User: I want to understand a patch on a peptidase A2 domain-containing protein from Acidobacteriota, possibly just one domain of it. The binder covers exposed strands and nearby loops and helices, where a greasy patch of mostly leucine, valine and alanine is bordered by acidic residues and arginines. The binder is a 94-residue minibinder. Here are the starting sequences.

Target: MSFQLNFDSLVNYDAGQPGITLDVSLRLVRDTVGCEAKVDTGSTFSIFGRKVGEDLGLTIEDGLKRTVSTVTGNFVVYLHEVTLIVAGFELDALVGFAADESFRRHVLGRRGFLDQSVVGLVDYEGRLYLSRYIPEMSGARPIRSQSQD

Starting binder: MLGFRLRSGGEELTPEEQEELLEDIRQHPEAYLEIMEAMEKQPRIIGTALYQLYGIPREDAPAVKAYLQELFKDPEFRARLRAAAEAARRARAQ

The two are predicted to dock like this:
């Protein structure tokens, strides 16, 4: 028995780079900011640099404050709702903006990105398949009977 | 984090679900104070935060938000929630 997932988008990334990165845009009302972000299954939230949030017109400290622990240290973020635009689809997401201006790494994490997506990764070929997760439509399904029973 | 779930899947909370939500508020006053204060300052964030931050199932979030919006209009309830959250904060500091 095998399983099948369906995908709407394919992103080709450079498998020679140390991280898997995507182009992403953040939108708030009329403002849009584009950046590259690393897919990070180890991050609870998507996190962006402070300037990204300020360019969207946010007052960073008005968000919900959280301390994020990583292997490289602890840092403070403020959570805000934005629209994430990635691979041709849109997600309403609670994302963090780093309090420290020196934070410059953007990541796409579990809440608001991965948990609203269907993700297929063929890293040897640098291929990342993506769809928006739609309950009752997007879950993995058994492929019935390709005569291998 | 928060333990509330709708059983009916309806657009509004039943009276039984309302009582369960009120009990959840009593058990997690600091989280609900944060929700209440966010509704006052940035109401847009709450629909998303309920399921991405506070663990309410996504399908339940609109009904829970609507009920909380009505509940938080009561100044007496708001005062009680602030007091409960402050007491919980002090208990954790000991």
């Amino acid at each position: 028995m095998s399983f099948q997932l369906n995908f709407d988008s394919l992103v080709n990334y450079d498998a020679g780079q140390p991280g898997i990165t995507l182009d992403v845009s953040l939108r708030l009302v009329r403002d849009t900011v584009g950046c590259e972000a690393k897919v990070d299954t180890g991050s609870t939230f998507s996190i962006f640099g402070r300037k990204v949030g300020e360019d969207l017109g946010l007052t960073i400290e008005d968000g919900l404050k959280r301390t994020v622990s990583t292997v490289t240290g602890n840092f403070v973020v403020y959570l805000h709702e934005v629209t994430l635009i990635v691979a041709g689809f849109e997600l309403d997401a609670l994302v963090g903006f780093a309090a420290d201006e020196s934070f410059r790494r953007h990541v796409l994490g579990r809440r608001g990105f991965l948990d609203q997506s269907v993700v297929g990764l063929v890293d040897y070929e640098g291929r990342l398949y993506l769809s928006r997760y739609i309950p009752e439509m997007s879950g993995a399904r058994p492929i019935r009977s390709q005569s291998q029973d | 984090m928060l333990g509330f779930r709708l059983r009916s899947g309806g657009e509004e909370l039943t009276p039984e679900e309302q009582e369960e939500l009120l009990e959840d508020i009593r058990q997690h006053p600091e989280a609900y104070l944060e929700i209440m204060e966010a509704m006052e300052k940035q109401p847009r964030i709450i629909g998303t935060a309920l399921y991405q931050l506070y663990g309410i199932p996504r399908e339940d979030a609109p009904a829970v938000k609507a009920y909380l919006q009505e509940l938080f209009k009561d100044p007496e309830f708001r005062a009680r929630l602030r007091a409960a959250a402050e007491a919980a904060r002090r208990a954790r500091a000991q």

Model: One caution first: every structure and every binding outcome discussed here is computed, not measured in a laboratory. In the starting model, the binder's second helix, the loop after it and its third helix do most of the work. Binder L53 sits among target F45, R66, L79 and L94, while binder E34 pairs with target R66.

User: Take A31E/I45F first. A31, on helix 2, has no steady target contact. I45, in the loop, packs against target L64, H80 and L94. Would A31E/I45F make the binder better?

Model: Probably, yes, and by a large margin, so this candidate becomes the current lead. The modelled pose shifts. F45 now rests on target E81, K41 reaches D62, and R44 packs on L28 and V29. T48 gives up its hydrogen bond to E81 and its packing on L94. The gain may come from the new pose as a whole, since E31 still touches nothing steadily and F45 itself contacts less than I45 did. The two substitutions can't be separated.

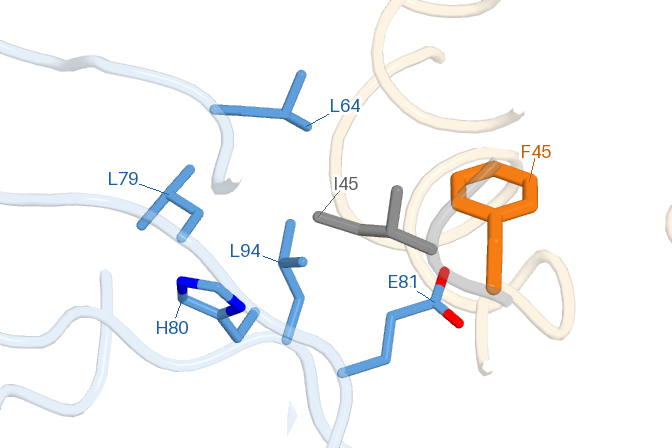
Close-up of I45->F near target L64, L79, H80, E81 and L94, with the old side chain gray, the new one orange and the target's residues blue. Only one of the repeated predictions is pictured each time, with dashes for its possible hydrogen bonds; some don't hold up in repeat predictions, and the text doesn't count them.

User: Next is L21M/F45W. L21, on helix 1, has no steady contact, and F45 packs on target E81. Explain whether the L21M/F45W variant gains or loses affinity for the target compared with the current lead.

Model: It is predicted to lose affinity, and heavily, so the lead stays. W45 actually touches more of the target, namely L64, E81 and L94, and T48 regains its hydrogen bond to E81. But the pose shifts again: K41 and Q42 both lose D62, and R44 loses V29. Tryptophan's extra size may cost more around it than it earns, though L21M changed too.

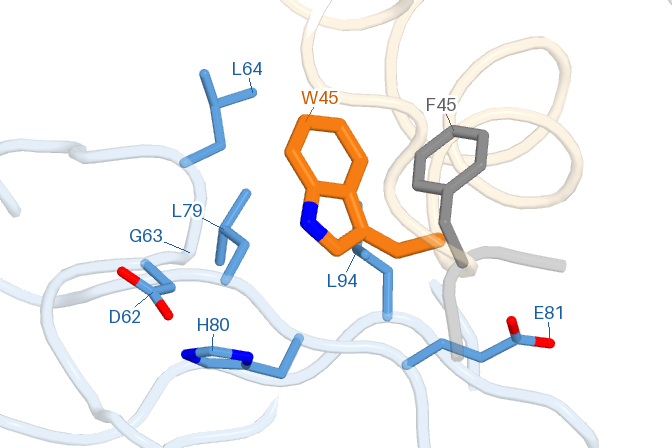
Close-up of F45->W near target D62, L64, H80, E81 and L94.

User: I'm deciding whether to order the L13I/H28N/L33V/Q52E variant. The first three positions have no steady target contact. Q52, on helix 3, uses its side chain to hydrogen-bond the backbone of target D92 and L94, packs on A93, and makes a backbone hydrogen bond to R111. Is it predicted to bind better or worse than the current lead?

Model: Better; binding is expected to improve plainly, and this candidate becomes the lead. E52 packs on target L94 and R111, keeps its backbone hydrogen bond to R111, and hydrogen-bonds the backbone of G112. R44 also gains the backbone of V82. A negative side chain plausibly suits a neighbor like R111, although D115, also negative, sits close by. The other three substitutions still touch nothing steadily, but their share is unknown.

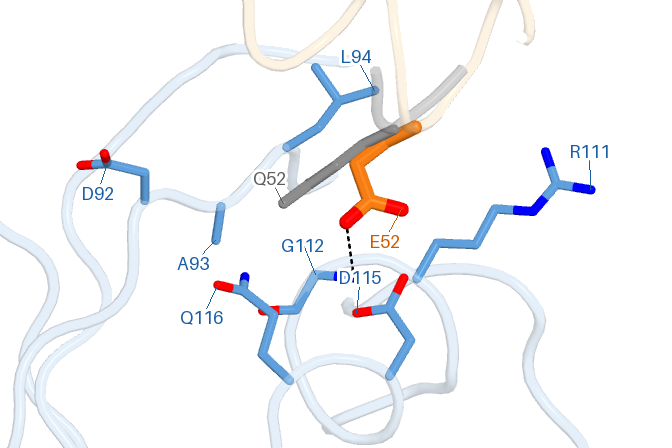
Close-up of Q52->E near target L94, R111, G112 and D115.

User: Now Q42H/G47R, both in the loop. Q42's side chain hydrogen-bonds the backbone of target D62, and G47's own backbone hydrogen-bonds E81. Would Q42H/G47R make the binder better?

Model: Probably not; it looks far worse, and the lead is kept. The model finds no trustworthy placement for this candidate, so its new contacts can't be read. One likely problem is size: glycine has no side chain, and arginine puts a long one where the loop runs close to E81. Q42H may contribute as well.

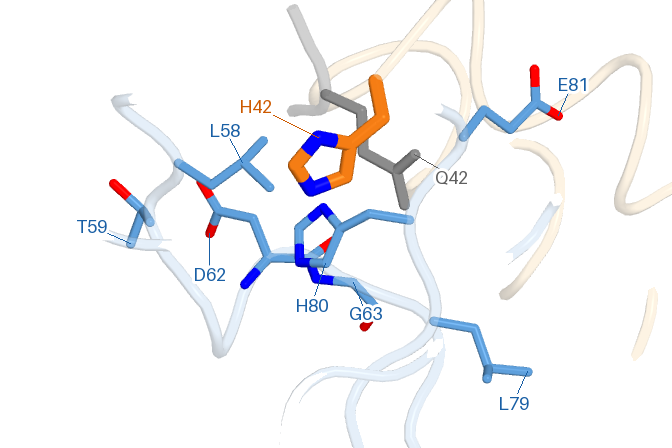
Close-up of Q42->H, laid onto the earlier design's pose, near target L58, D62, G63 and E81.

User: Consider F45D/A49F. F45 packs on target E81. A49, on helix 3, makes a backbone hydrogen bond to E81 and packs on L94. Explain whether the F45D/A49F variant gains or loses affinity compared with the current lead.

Model: It is predicted to lose a great deal of affinity, so the lead is unchanged. The binding pose is too uncertain to describe. F45D would set a negative charge near negatively charged E81, which is a reasonable suspect, but A49F is a big change too and neither is isolated.

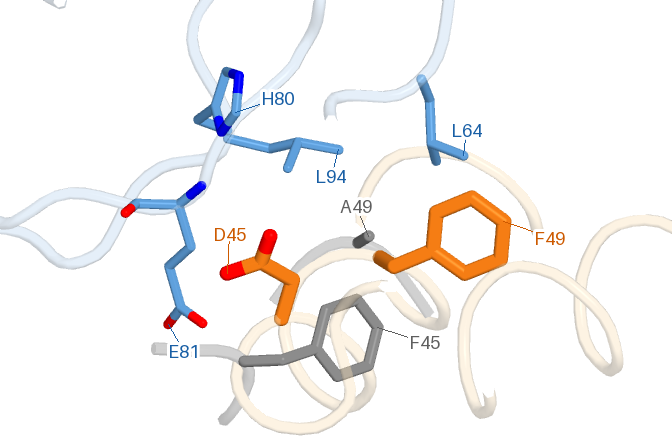
Close-up of F45->D and A49->F near target L64, H80, E81 and L94.

User: What about R44S/G47P? R44 is busy: it packs on target L28 and V82, hydrogen-bonds T83 and the backbone of V82, and forms a salt bridge with D92. G47 keeps its backbone hydrogen bond to E81. I'm deciding whether to order this variant. Is it predicted to bind better or worse than the current lead?

Model: Worse; binding is expected to drop sharply, and the lead stands. No dependable pose emerges. Serine is short and uncharged, so it probably can't replace arginine's salt bridge to D92. G47P alters the same loop, so the blame may be shared.

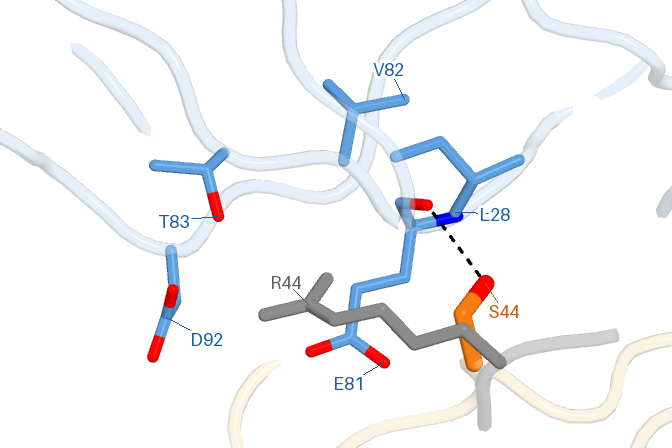
Close-up of R44->S near target L28, E81, V82, T83 and D92.

User: Try A49F/Y54R. A49 has the E81 and L94 contacts described before, and Y54, in the loop after helix 3, only grazes target L64 and R66. Would A49F/Y54R make the binder better?

Model: Probably not; it looks much worse, and the lead carries on. Again the modelled complex is unreliable. Y54R would bring a positive charge toward R66, which is also positive, and that may repel. Phenylalanine at 49 is the other candidate cause.

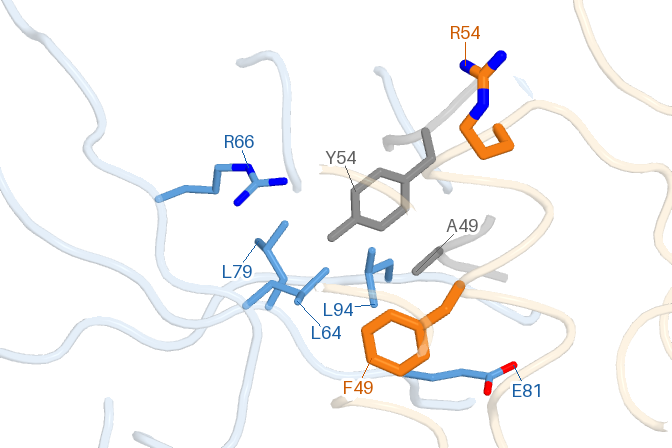
Close-up of A49->F and Y54->R near target L64, R66, E81 and L94.

User: T48L/A49I/Y51E/L53Y reworks helix 3. T48 and A49 each make backbone hydrogen bonds to target E81; T48 packs on E81 and A93, A49 on L94. Y51 has a slight touch on D92, and L53 packs among F45, L64, R66, L79 and L94. Explain whether this variant gains or loses affinity compared with the current lead.

Model: It is predicted to lose affinity by a wide margin, so the lead remains. No clear binding pose survives. L53Y may matter, because tyrosine is larger and more polar than the leucine that fills this mostly greasy pocket. With four substitutions at once, that stays a guess.

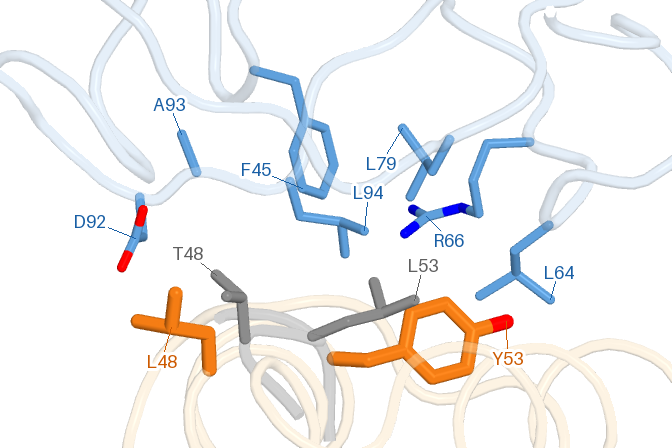
Close-up of T48->L and L53->Y near target F45, L64, L79, A93 and L94.

User: Then F45L/E52G. F45 packs on target E81. E52 packs on L94 and R111, makes a backbone hydrogen bond to R111, and uses its side chain to hydrogen-bond the backbone of G112, with D115 nearby. I'm deciding whether to order it. Is it predicted to bind better or worse than the current lead?

Model: Worse; a large drop in binding is predicted, and the lead is retained. The placement can't be trusted. Glycine has no side chain, so whatever E52's side chain supplies at L94, R111 and G112 is presumably gone. F45L may add to the loss.

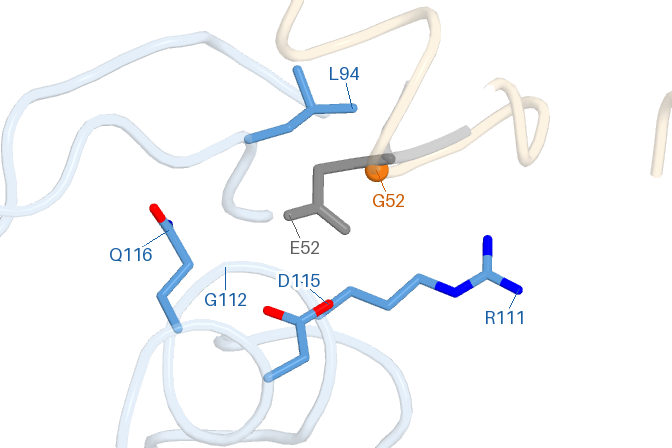
Close-up of E52->G near target L94, R111, G112 and D115.

User: Consider K41R/R44T/F45L/E52Q. K41, on helix 2, packs on target D62; R44, F45 and E52 have the contacts already given. Would this candidate be better?

Model: Probably not; it looks far worse, and the lead holds. This time the contacts are readable. R41 hydrogen-bonds the backbone of D62, L45 packs on L64, H80 and E81, and Q52 returns to the backbone of D92 and L94. But T44 only brushes E81, and Q42 loses its hydrogen bond at D62. Losing R44's long, charged side chain is the most visible cost, though four substitutions share the result.

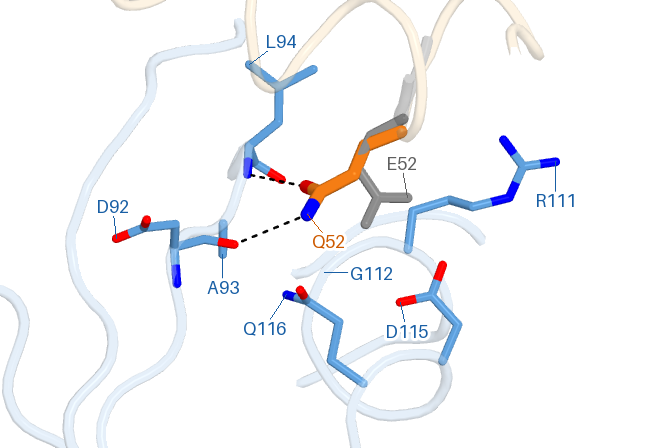
Close-up of E52->Q near target D92, A93, L94, R111 and G112.

User: Next, A38I/P43I/F45R/Y54V. A38, on helix 2, lightly touches target L64. P43, in the loop, packs on L28 and L58. F45 sits on E81, and Y54 grazes L64 and R66. Explain whether this variant gains or loses affinity compared with the current lead.

Model: It is predicted to lose affinity heavily, so the lead is kept. The model reaches no firm pose. F45R would even place a positive charge near negative E81, so simple charge matching doesn't explain the outcome. The contacts leave the cause open.

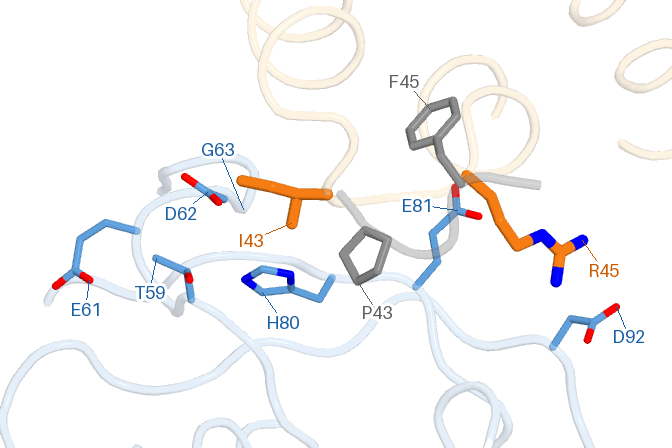
Close-up of P43->I and F45->R, laid onto the earlier design's pose, near target D62, H80, E81 and D92.

User: G3L/R44S/G47P/A49S brings back two earlier substitutions. G3 has no steady contact; R44, G47 and A49 hold the positions we've discussed along target L28, E81 to T83, D92 and L94. I'm deciding whether to order it. Is it predicted to bind better or worse than the current lead?

Model: Worse; binding is expected to fall steeply, and the lead doesn't change. No reliable complex forms in the model. R44S and G47P also appeared together in an earlier poor prediction, so they are likely contributors here, again through the loss of arginine's charge and reach. What G3L and A49S do can't be told.

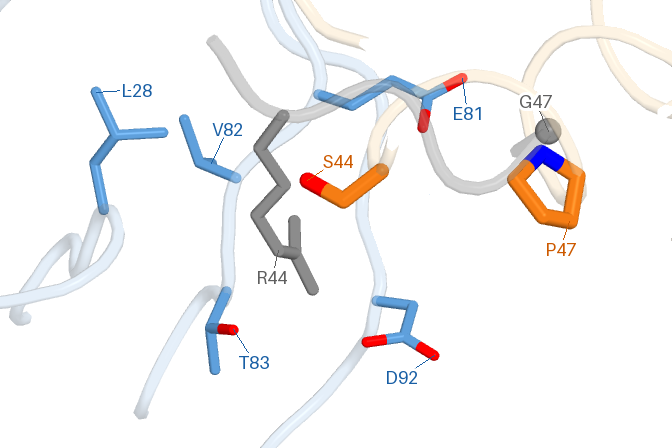
Close-up of R44->S and G47->P, laid onto the earlier design's pose, near target L28, E81, V82, T83 and D92.

User: What about I13P/T48I? I13 has no steady contact. T48 makes a backbone hydrogen bond to target E81 and packs on E81 and A93. Would I13P/T48I make the binder better?

Model: Probably, yes; a plain improvement is predicted, and this candidate becomes the lead. I48 keeps the backbone hydrogen bond and packs on E81, D92, A93 and L94. Isoleucine's larger, greasier side chain probably suits A93 and L94 better than threonine. E52 also gains a salt bridge with R111, while losing the backbone of G112. F45 now barely meets E81, and R44 no longer packs on V82. P13 still has no steady contact, so its part is unclear.

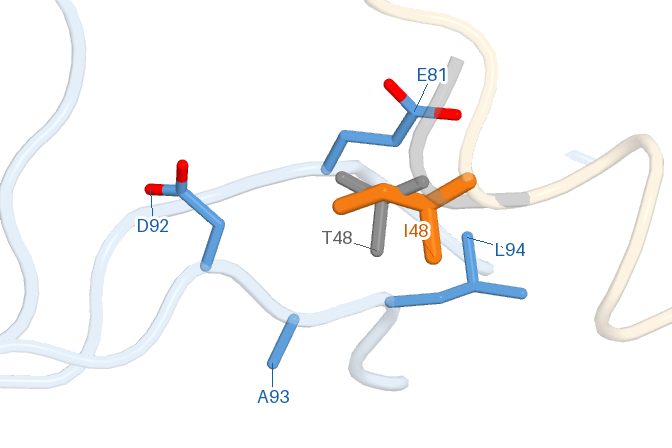
Close-up of T48->I near target E81, D92, A93 and L94.

User: From there, E34P/I48V/E52Q/Y54H. E34 forms a salt bridge with target R66, and Y54 hydrogen-bonds R66. I48 has the contacts just described, and E52 packs on R111 and pairs with its charge. Explain whether this variant gains or loses affinity compared with the current lead.

Model: It is predicted to lose affinity, and by a lot, so the lead stays. The pose is too unsure to interpret. E34P and E52Q each remove a negative charge that faces an arginine, a plausible reason for the drop. The milder I48V can't be judged separately.

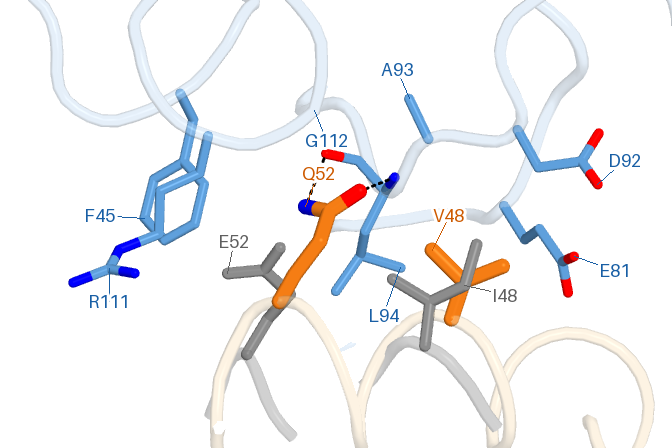
Close-up of I48->V and E52->Q near target E81, A93, L94, R111 and G112.

User: Now Q42N/E52T. Q42 packs on target D62 and hydrogen-bonds its backbone; E52 has its salt bridge with R111. I'm deciding whether to order it. Is it predicted to bind better or worse than the current lead?

Model: Worse; binding is predicted to drop strongly, and the lead is unchanged. N42 has no steady contact, perhaps because asparagine is shorter than glutamine. T52 packs on L94 and R111 and keeps a backbone hydrogen bond to R111, but the salt bridge is gone. P43 also loses L28 and L58. E34 gains packing on L64, and F45 on E81, without rescuing the prediction.

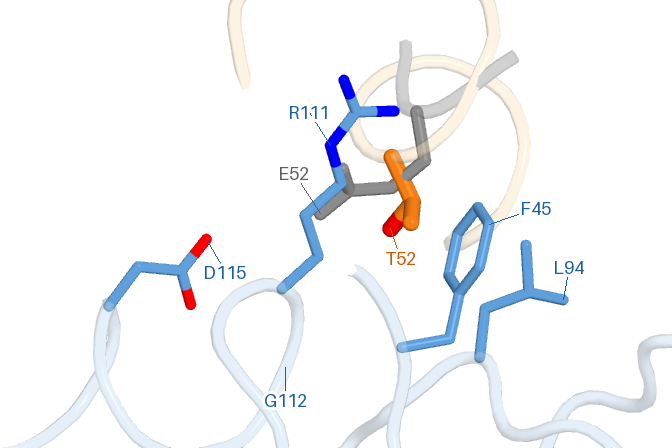
Close-up of E52->T near target L94, R111, G112 and D115.

User: F45K/I46Q stays in the loop. F45 has only a faint touch on target E81; I46 makes a backbone hydrogen bond to E81 and packs on D92. Would F45K/I46Q make the binder better?

Model: Probably not; it looks far worse, so the lead remains. K45 does pack on E81, its opposite in charge, and Q46 keeps the backbone hydrogen bond. Lost are I46's packing on D92 and P43's on L28 and L58. Those losses may matter, but they seem modest beside so large a predicted drop.

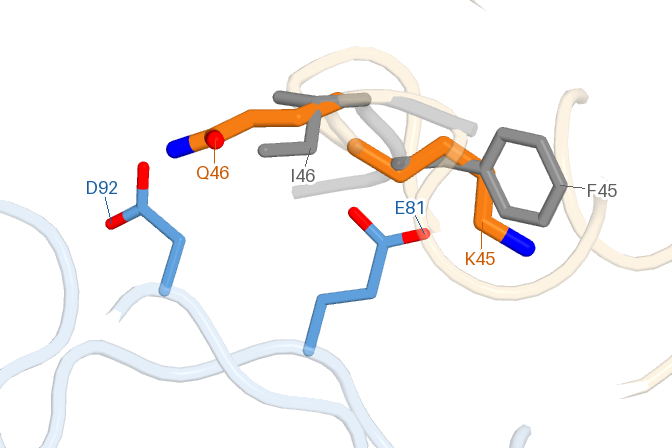
Close-up of F45->K and I46->Q near target E81 and D92.

User: And K41N/F45H? K41 packs on target D62, and F45 barely meets E81. Explain whether this variant gains or loses affinity compared with the current lead.

Model: It is predicted to lose affinity, again by a large margin, and the lead is kept. N41 still packs on D62, and H45 packs on E81. P43 loses L28 and L58, and R44 loses L28. These changes don't fully explain the size of the drop.

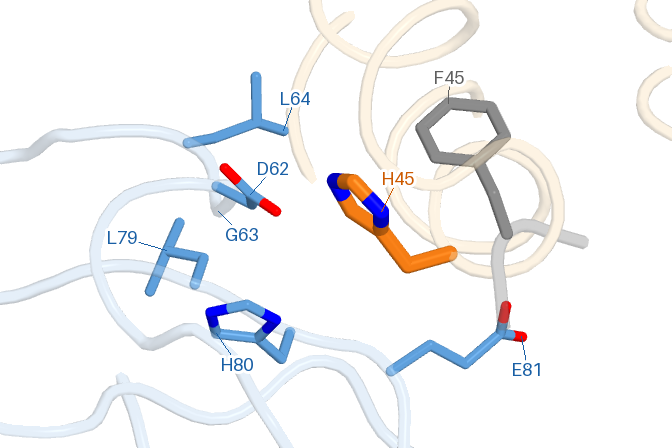
Close-up of F45->H near target D62, L64, H80 and E81.

User: So which design finishes best, and what does this target want from a binder?

Model: The best is the I13P/T48I candidate, predicted to be far better than the start. Relative to the start it carries L13P, H28N, A31E, L33V, I45F, T48I and Q52E.

Final binder: MLGFRLRSGGEEPTPEEQEELLEDIRQNPEEYVEIMEAMEKQPRFIGIALYELYGIPREDAPAVKAYLQELFKDPEFRARLRAAAEAARRARAQ

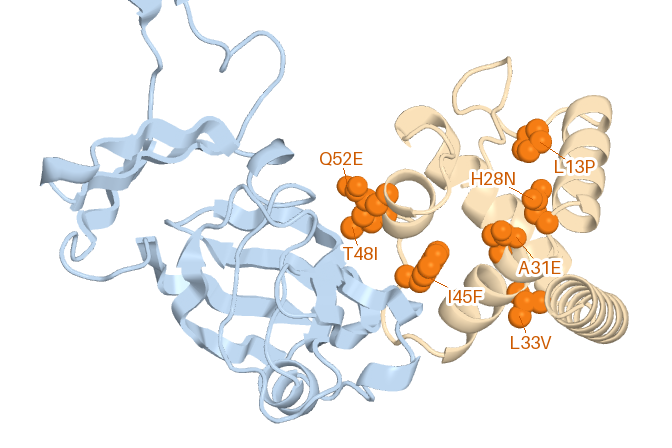
The whole final complex, with the target pale blue, the binder pale orange and the side chains that differ from the start shown as orange spheres.

User: Which positions matter, and what should I avoid?

Model: The predictions favor a greasy core on helix 3. L53 fills the pocket formed by target F45, L64, L79 and L94, and I48 covers A93 and L94. A49 stays small beside L94; phenylalanine, isoleucine and serine there all came with poor predictions, though always alongside other substitutions.

Around that core, charge and polarity appear to count. R44 is favored for its reach to L28, V82, T83 and D92, and candidates with serine or threonine there fared badly. E52 suits R111; glycine, glutamine and threonine in its place all accompanied large predicted losses. E34 and Y54 both meet R66, and Q42 fits D62 better than the shorter asparagine seems to.

In the loop, the predictions favor leaving G47 as glycine, P43 on L28 and L58, and I46 on D92. F45 is the puzzle: tryptophan, aspartate, leucine, arginine, lysine and histidine all came with large predicted drops, yet phenylalanine's own contact is slight. Keep it, but treat the reason as unknown.

The main things to avoid are trading away R44's or E52's charge, adding bulk at G47, and counting contacts alone, since W45 touched more of the target and was still predicted to be far worse. Most of these substitutions arrived in company, so each lesson about a single position remains tentative.